# Designing a minibinder against endoribonuclease YbeY

The starting design is a helical, 92-residue minibinder set against endoribonuclease YbeY from Candidatus Azambacteria. All structures and binding outcomes here are computed predictions, not assay results.

Target: MKESVIVDVRNFTRRNAYVPAVKRAIAAALLLCGKKGMYEVSVAIVGNAQMRSLKQEWKGESTVTDVLSFPFSDFQEMKGARTQRVAESLGEIVICAPYAERQAKELGISVKDNMITLAAHGAIHLCGIDHEISEREYEKTLAIQKKVLQIVTKRVNI

Starting design: MKTLKEKVKEAIRESRAKGLPPIDAFKAVIDVVEDHAKENGIPPPELAYIALQRALKALGGSNVESVEEYQKMRELADDLVHRLIDERRRLQ

Computed backbone of the complex, before any changes:
Amino acid sequence: MKESVIVDVRNFTRRNAYVPAVKRAIAAALLLCGKKGMYEVSVAIVGNAQMRSLKQEWKGESTVTDVLSFPFSDFQEMKGARTQRVAESLGEIVICAPYAERQAKELGISVKDNMITLAAHGAIHLCGIDHEISEREYEKTLAIQKKVLQIVTKRVNI
Amino acid sequence: MKTLKEKVKEAIRESRAKGLPPIDAFKAVIDVVEDHAKENGIPPPELAYIALQRALKALGGSNVESVEEYQKMRELADDLVHRLIDERRRLQ
Repeated sequence: MKESVIVDVRNFTRRNAYVPAVKRAIAAALLLCGKKGMYEVSVAIVGNAQMRSLKQEWKGESTVTDVLSFPFSDFQEMKGARTQRVAESLGEIVICAPYAERQAKELGISVKDNMITLAAHGAIHLCGIDHEISEREYEKTLAIQKKVLQIVTKRVNI
Repeated sequence: MKTLKEKVKEAIRESRAKGLPPIDAFKAVIDVVEDHAKENGIPPPELAYIALQRALKALGGSNVESVEEYQKMRELADDLVHRLIDERRRLQ
């Protein structure tokens, strides 16, 4: 297959990050967003304090989410000449594991399912889909997230 | 006062102005991260990871001649992050 996604995941916490599921979620989300070709995404799994610190240092924003995306487009001026030898970078995703765990409990879903959903959400943002721009993009985001969850969990409704 | 993000961007610009090969430009970024630690205390390894990943992609992605060269740059980044994690553990 000529289309592939390289997903590097680094877990900075003592919590289960469900790394295989996170990788599959990102790959599925990118494909559903129409990203065909060789791509690279990096993921960090962090705690609450580290999420706050990353957002302050890197984004300068006060808005808090359970997942933070760093599209490479905001680093675009640093990009060199292109070749076909390595995957194209889409950027980085940061997931806050303790937040995801609390959120899963509140929603009555498994932590694994929530991690899949958050990873997909981050990947959709790297594709340039911003659900805060329009209701249509919000609905597209939810549809992709739902489909990614079904793909990764291979869930069969009986 | 300059953030780690701004220092990394400057290191990349300066390395390109000098015509440095990607691996040497990336080593300059590693030096910037280490110098930041000396000036401001050891940065959270998570912050360094993001900064190094972004630099790796800017310098290494489409600019390198081979997958092996890119993997060497990734190893350098990984080594630094591990050192920062170990240093944090010693200070606790």

The binder's third helix lies across the target's strands, with I50 and R54 against target W58 and F70. Its first helix meets target F75 and M78, while its fourth faces target D8, R10, F12 and E40. Each round makes substitutions in the running best, initially this design, and only a predicted gain carries them forward.

## Round 1

With I to V at position 50 and N to G at 63, predicted affinity is about unchanged. Binder V50 still touches target L54, W58 and F70 but no longer reaches E92 or V94. Loop residue G63 loses a hydrogen bond to the backbone of target A81. These losses appear tolerable together.

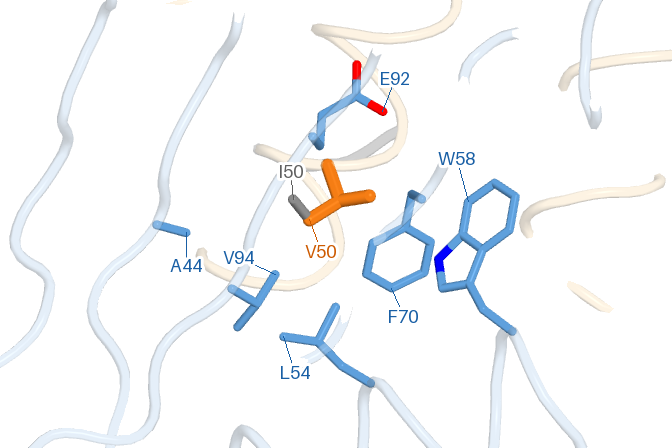
I to V at 50 near target W58 and F70, with the old side chain gray, the new orange and target residues blue. Here and below, any dashes link polar atoms that lie close in one sampled model; the text counts only contacts that most of the models share.

## Round 2

According to the prediction, R to D at position 16, G to D at 61, N to L at 63 and V to Y at 64 make the binder worse at holding the target. Binder D16 loses arginine's hydrogen bond to the target M78 backbone. Binder L63 leaves target G80 and A81 for V86, which Y64 also meets and D61 only grazes. The new contacts seemingly do not compensate.

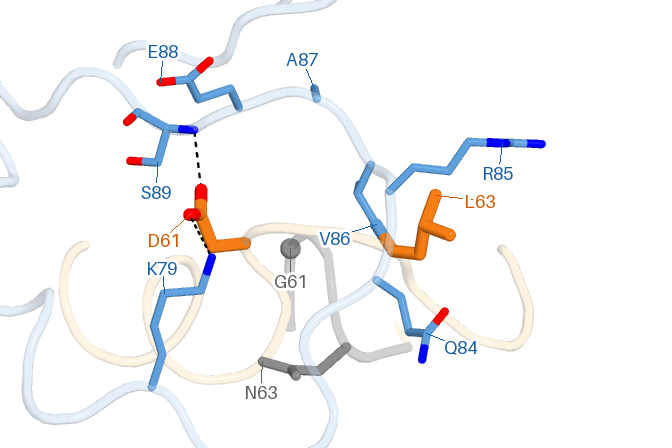
N to L at 63 and G to D at 61 near target V86, with the old binder laid onto the new pose.

## Round 3

P to R at position 45, Y to N at 49, A to M at 58 and Y to W at 70 probably cause a large loss in affinity. No reliable pose emerges. Previously, binder P45 and Y49 covered target F12, A58 met F75 and M78, and Y70 hydrogen-bonded to E40. Losing the Y49 ring or crowding position 58 could each contribute.

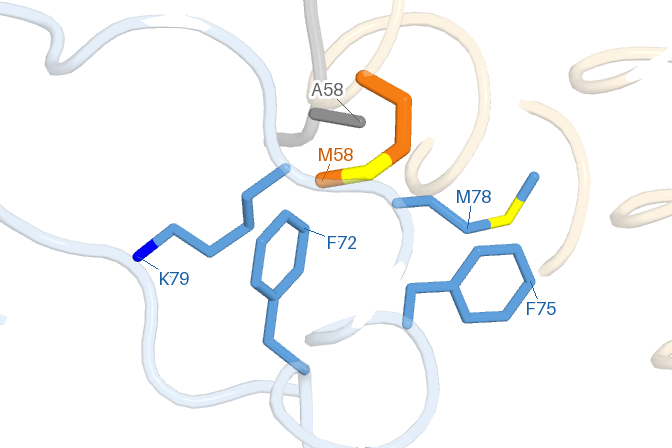
A to M at 58 near target F75 and M78.

## Round 4

The variant with L to I at position 4, K to R at 5, A to V at 51 and R to A at 54 is predicted to associate less readily than the running best. Binder R54 lay against target aromatic rings, hydrogen-bonded to the F70 and P71 backbone, and formed a salt bridge with E92. Alanine keeps only a contact with F75, a likely source of the loss. Binder I4 also loses its hold on target E57.

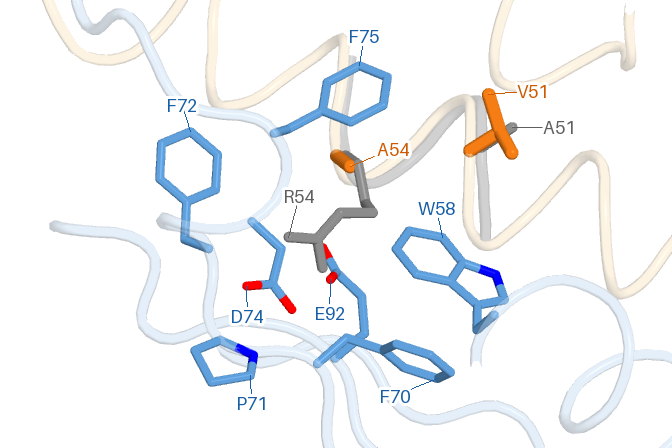
R to A at 54 and A to V at 51 near target F70, F75 and E92.

## Round 5

With E to Q at position 46, A to D at 51, Q to D at 53 and R to K at 88, the binder probably binds about equally well. Binder Q46 stays against target F12 and Q50, and D53 retains the hydrogen bond to target S42, despite approaching the like-charged E92. Binder positions 51 and 88 make little contact before or after.

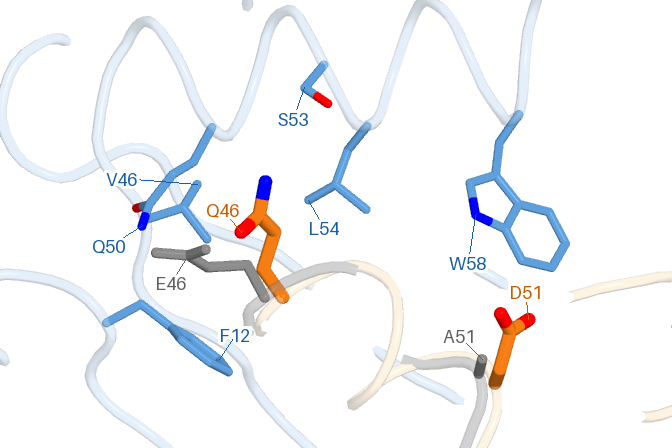
E to Q at 46 and A to D at 51 near target F12, Q50 and W58.

## Round 6

The variant with N to M at position 63 and I to K at 85 is predicted to engage the target less strongly. Binder M63 gives up target G80 and A81 and only brushes R85. Binder K85 still meets target F12, but its positive charge may be unwelcome in the region of target R10.

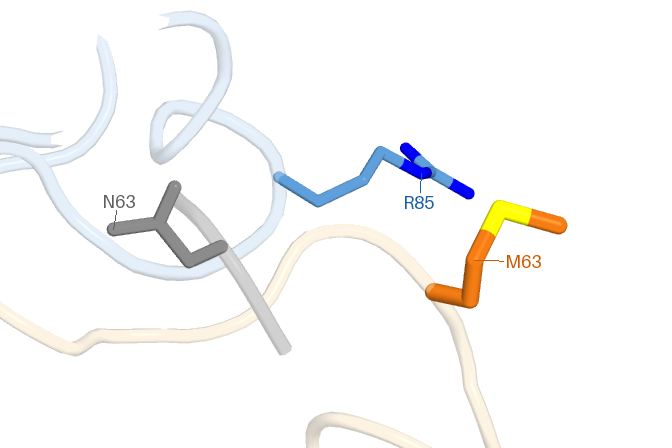
N to M at 63 near target R85, with the old binder laid onto the new pose.

## Round 7

After E to T at position 46 and Y to E at 49, computed affinity is greatly reduced. Binder T46 hydrogen-bonds to target Q50 but leaves F12. Binder E49 gains a salt bridge with target R10, yet loses tyrosine's hydrogen bond to D8 and its cover over F12 and A44. A charge pair seems a poor exchange for that packing.

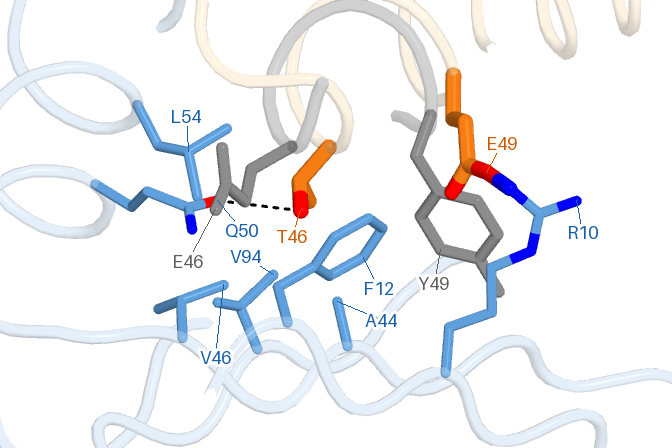
E to T at 46 and Y to E at 49 near target R10, F12 and Q50.

## Round 8

According to the prediction, R to E at position 16, I to K at 50, A to Y at 58 and R to A at 74 make the binder far worse at holding the target. Its placement is uncertain. Lysine puts a charge where binder I50 met a largely hydrophobic patch, and alanine cannot replace binder R74's salt bridges to target D8 and E40. Either could matter, as could the other substitutions.

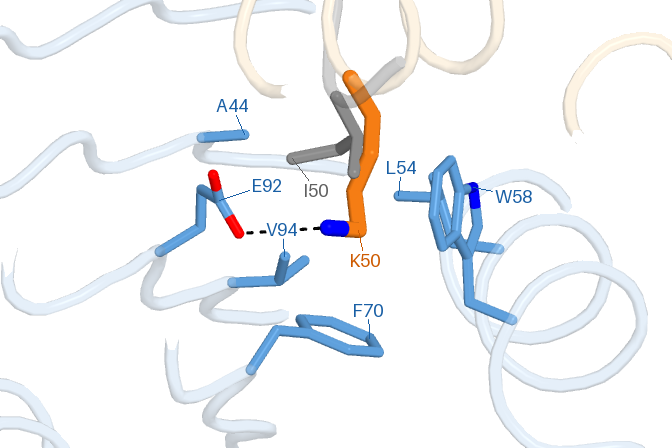
I to K at 50 near target L54, W58, F70 and V94.

## Round 9

Q to A at position 53 and A to E at 58 probably bring a loss in affinity. Binder A53 cannot hydrogen-bond to target S42. Binder E58 meets target F72 instead of F75 and M78, while binder K9 and R16 also lose M78. A larger, charged side chain plausibly unsettles this hydrophobic corner.

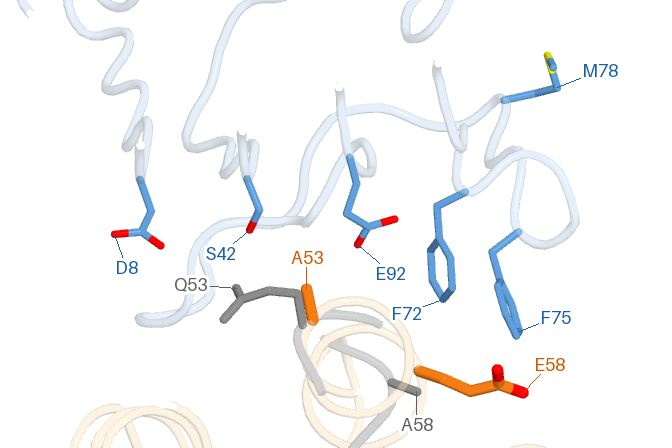
A to E at 58 and Q to A at 53 near target F72, F75 and S42.

## Round 10

The variant with K to A at position 57 and G to A at 61 is predicted to associate more readily and becomes the running best. Binder A57 keeps target F72 but surrenders lysine's hydrogen bond to S42 and salt bridge with E92. Binder A61 only skims the target loop, while binder Y70 gains target V86. The contacts do not clearly explain the gain, though alanine's preference for helices may help.

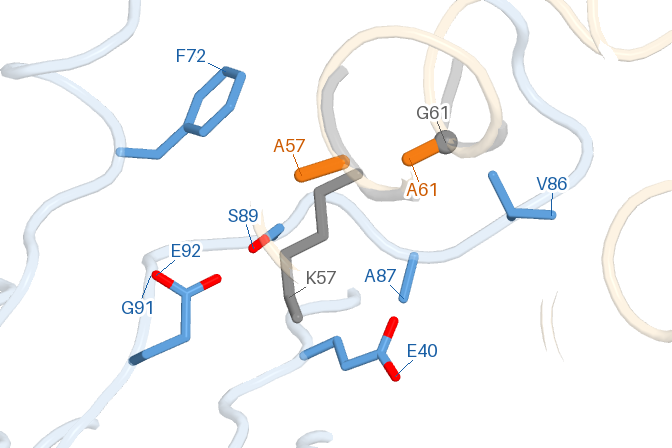
K to A at 57 and G to A at 61 near target F72, V86 and E92.

## Round 11

With R to D at position 16, Y to E at 49, S to N at 62 and D to Y at 78, the binder probably binds much worse. No dependable pose is found. The substitutions alter binder residues that held target M78, F12, G80 and R10, respectively. Losing the Y49 ring is again a suspect.

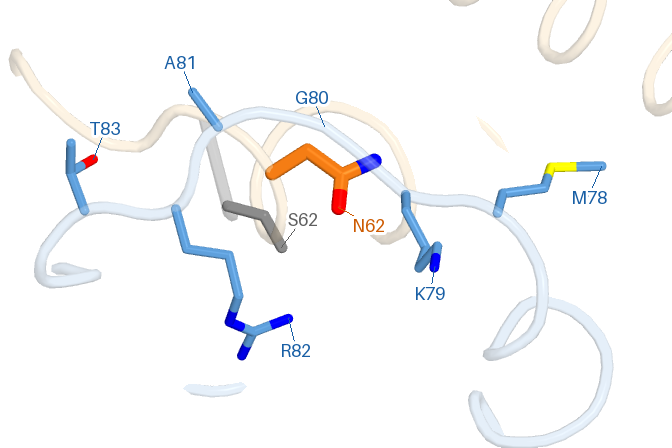
S to N at 62 near target G80 and T83.

## Round 12

The variant with R to I at position 54 and A to H at 58 is predicted to engage the target far less strongly. Binder I54 keeps only target W58, lacking arginine's reach and polar tip. Binder H58 retains target F75 but loses F72 and M78. Binder K9 and I12 also leave F75, suggesting that the disturbance spreads to the first helix.

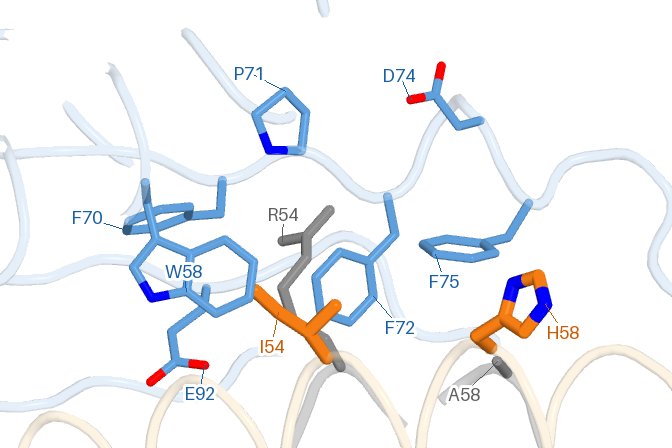
R to I at 54 and A to H at 58 near target W58, F75 and E92.

## Round 13

After T to V at position 3 and E to L at 46, modelled affinity falls sharply. Binder L46 keeps glutamate's partners and adds target L54, but binder V3 and L4 lose touch with target E57, and I12 leaves F75. These changes do not readily explain so large a drop.

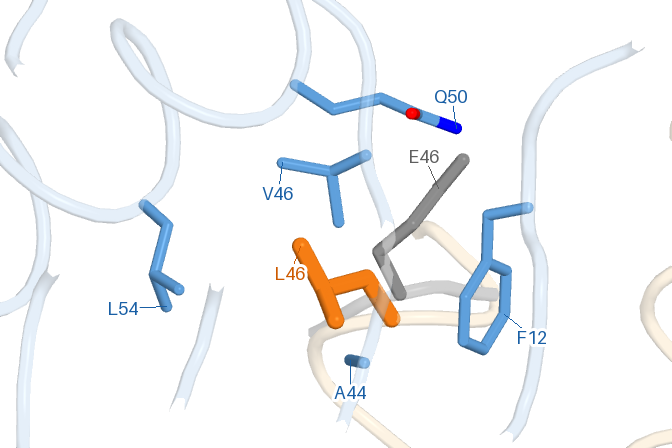
E to L at 46 near target F12, V46 and L54.

## Round 14

According to the prediction, K to A at position 9, R to H at 13, Q to M at 53 and S to E at 66 weaken the binder's hold. Binder K9 and R13 both reached target M78, and K9 also met F75 and paired with E77. Their shorter replacements make no lasting contact, which may loosen the first helix. Binder M53 also loses target S42.

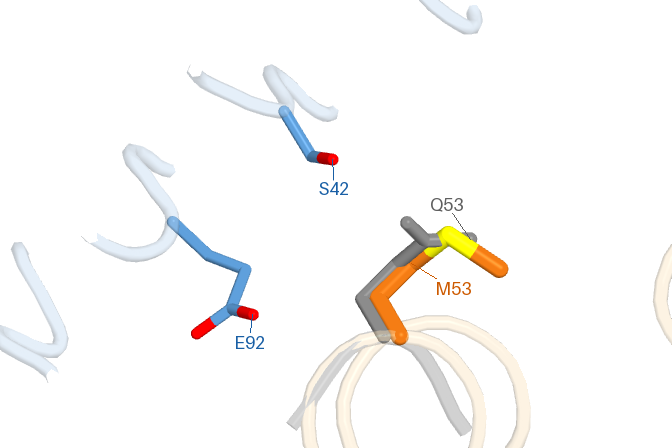
Q to M at 53 near target S42 and E92.

## Round 15

L to E at position 47 and Y to Q at 49 probably cause a large loss in affinity. The binder has no convincing placement. Binder L47 rested on target L54 and E57, where glutamate would face a like charge, and glutamine lacks the broad ring that Y49 laid over target R10, F12 and A44.

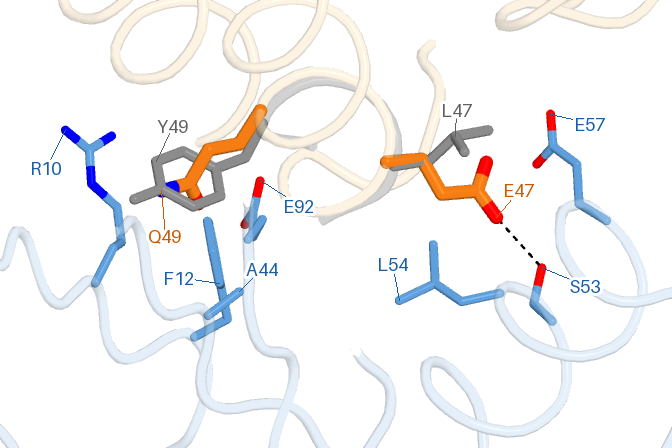
Y to Q at 49 and L to E at 47 near target F12, L54 and E57.

## Round 16

The variant with Q to R at position 53, V to Q at 67, R to K at 74 and I to E at 85 is predicted to associate more readily and becomes the running best. Binder R53 trades the hydrogen bond to target S42 for a salt bridge with D8, while K74 preserves the bridges to D8 and E40. Binder E85 stays on target F12 and pairs with R10, which binder D78 releases. Binder Q67 makes little contact. Better charge matching is a plausible explanation, though no substitution is tested alone.

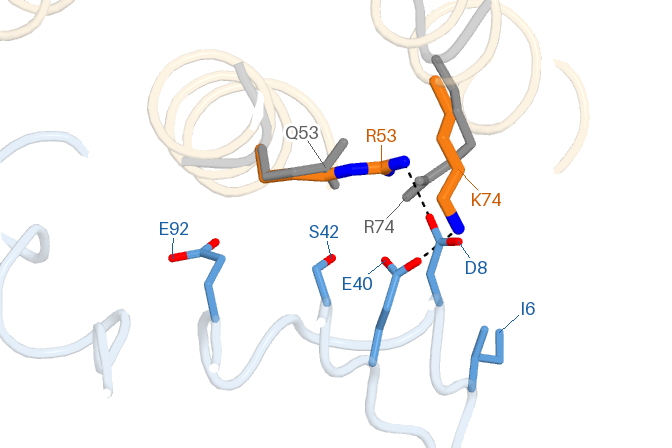
Q to R at 53 and R to K at 74 near target D8 and E40.

## What the target asks of a binder

The overall best combines the substitutions of rounds 10 and 16. It has a confidently modelled interface and is predicted to bind far better than the starting design.

Final design: MKTLKEKVKEAIRESRAKGLPPIDAFKAVIDVVEDHAKENGIPPPELAYIALRRALAALGASNVESQEEYQKMKELADDLVHRLEDERRRLQ

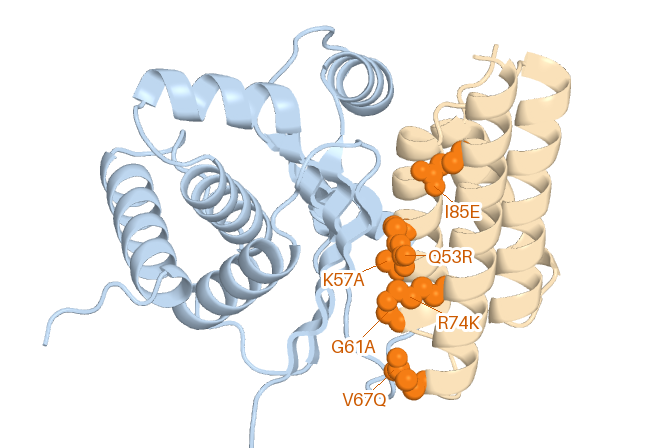
The final complex, with the target pale blue, the binder pale orange and side chains that differ from the start as orange spheres.

Because substitutions come in groups, preferences at single positions remain inferences. In the binder's third helix, the predictions favor an aromatic Y49 over target F12, hydrophobic L47 and I50 (or valine at 50) against target L54 and W58, and R54 reaching the target F70 and P71 backbone and E92. Small alanines suit binder positions 57, 58 and 61, and glutamate or glutamine suits 46.

Around this core, they favor positive side chains at binder 53 and 74 facing target D8, and a negative one at 85 facing target R10. They also favor keeping the long K9, R13 and R16 of the binder's first helix against target M78.

The predictions argue against replacing binder Y49 or R54, enlarging A58, placing a charge at 50, making 16 acidic, or putting a large hydrophobic residue at 63.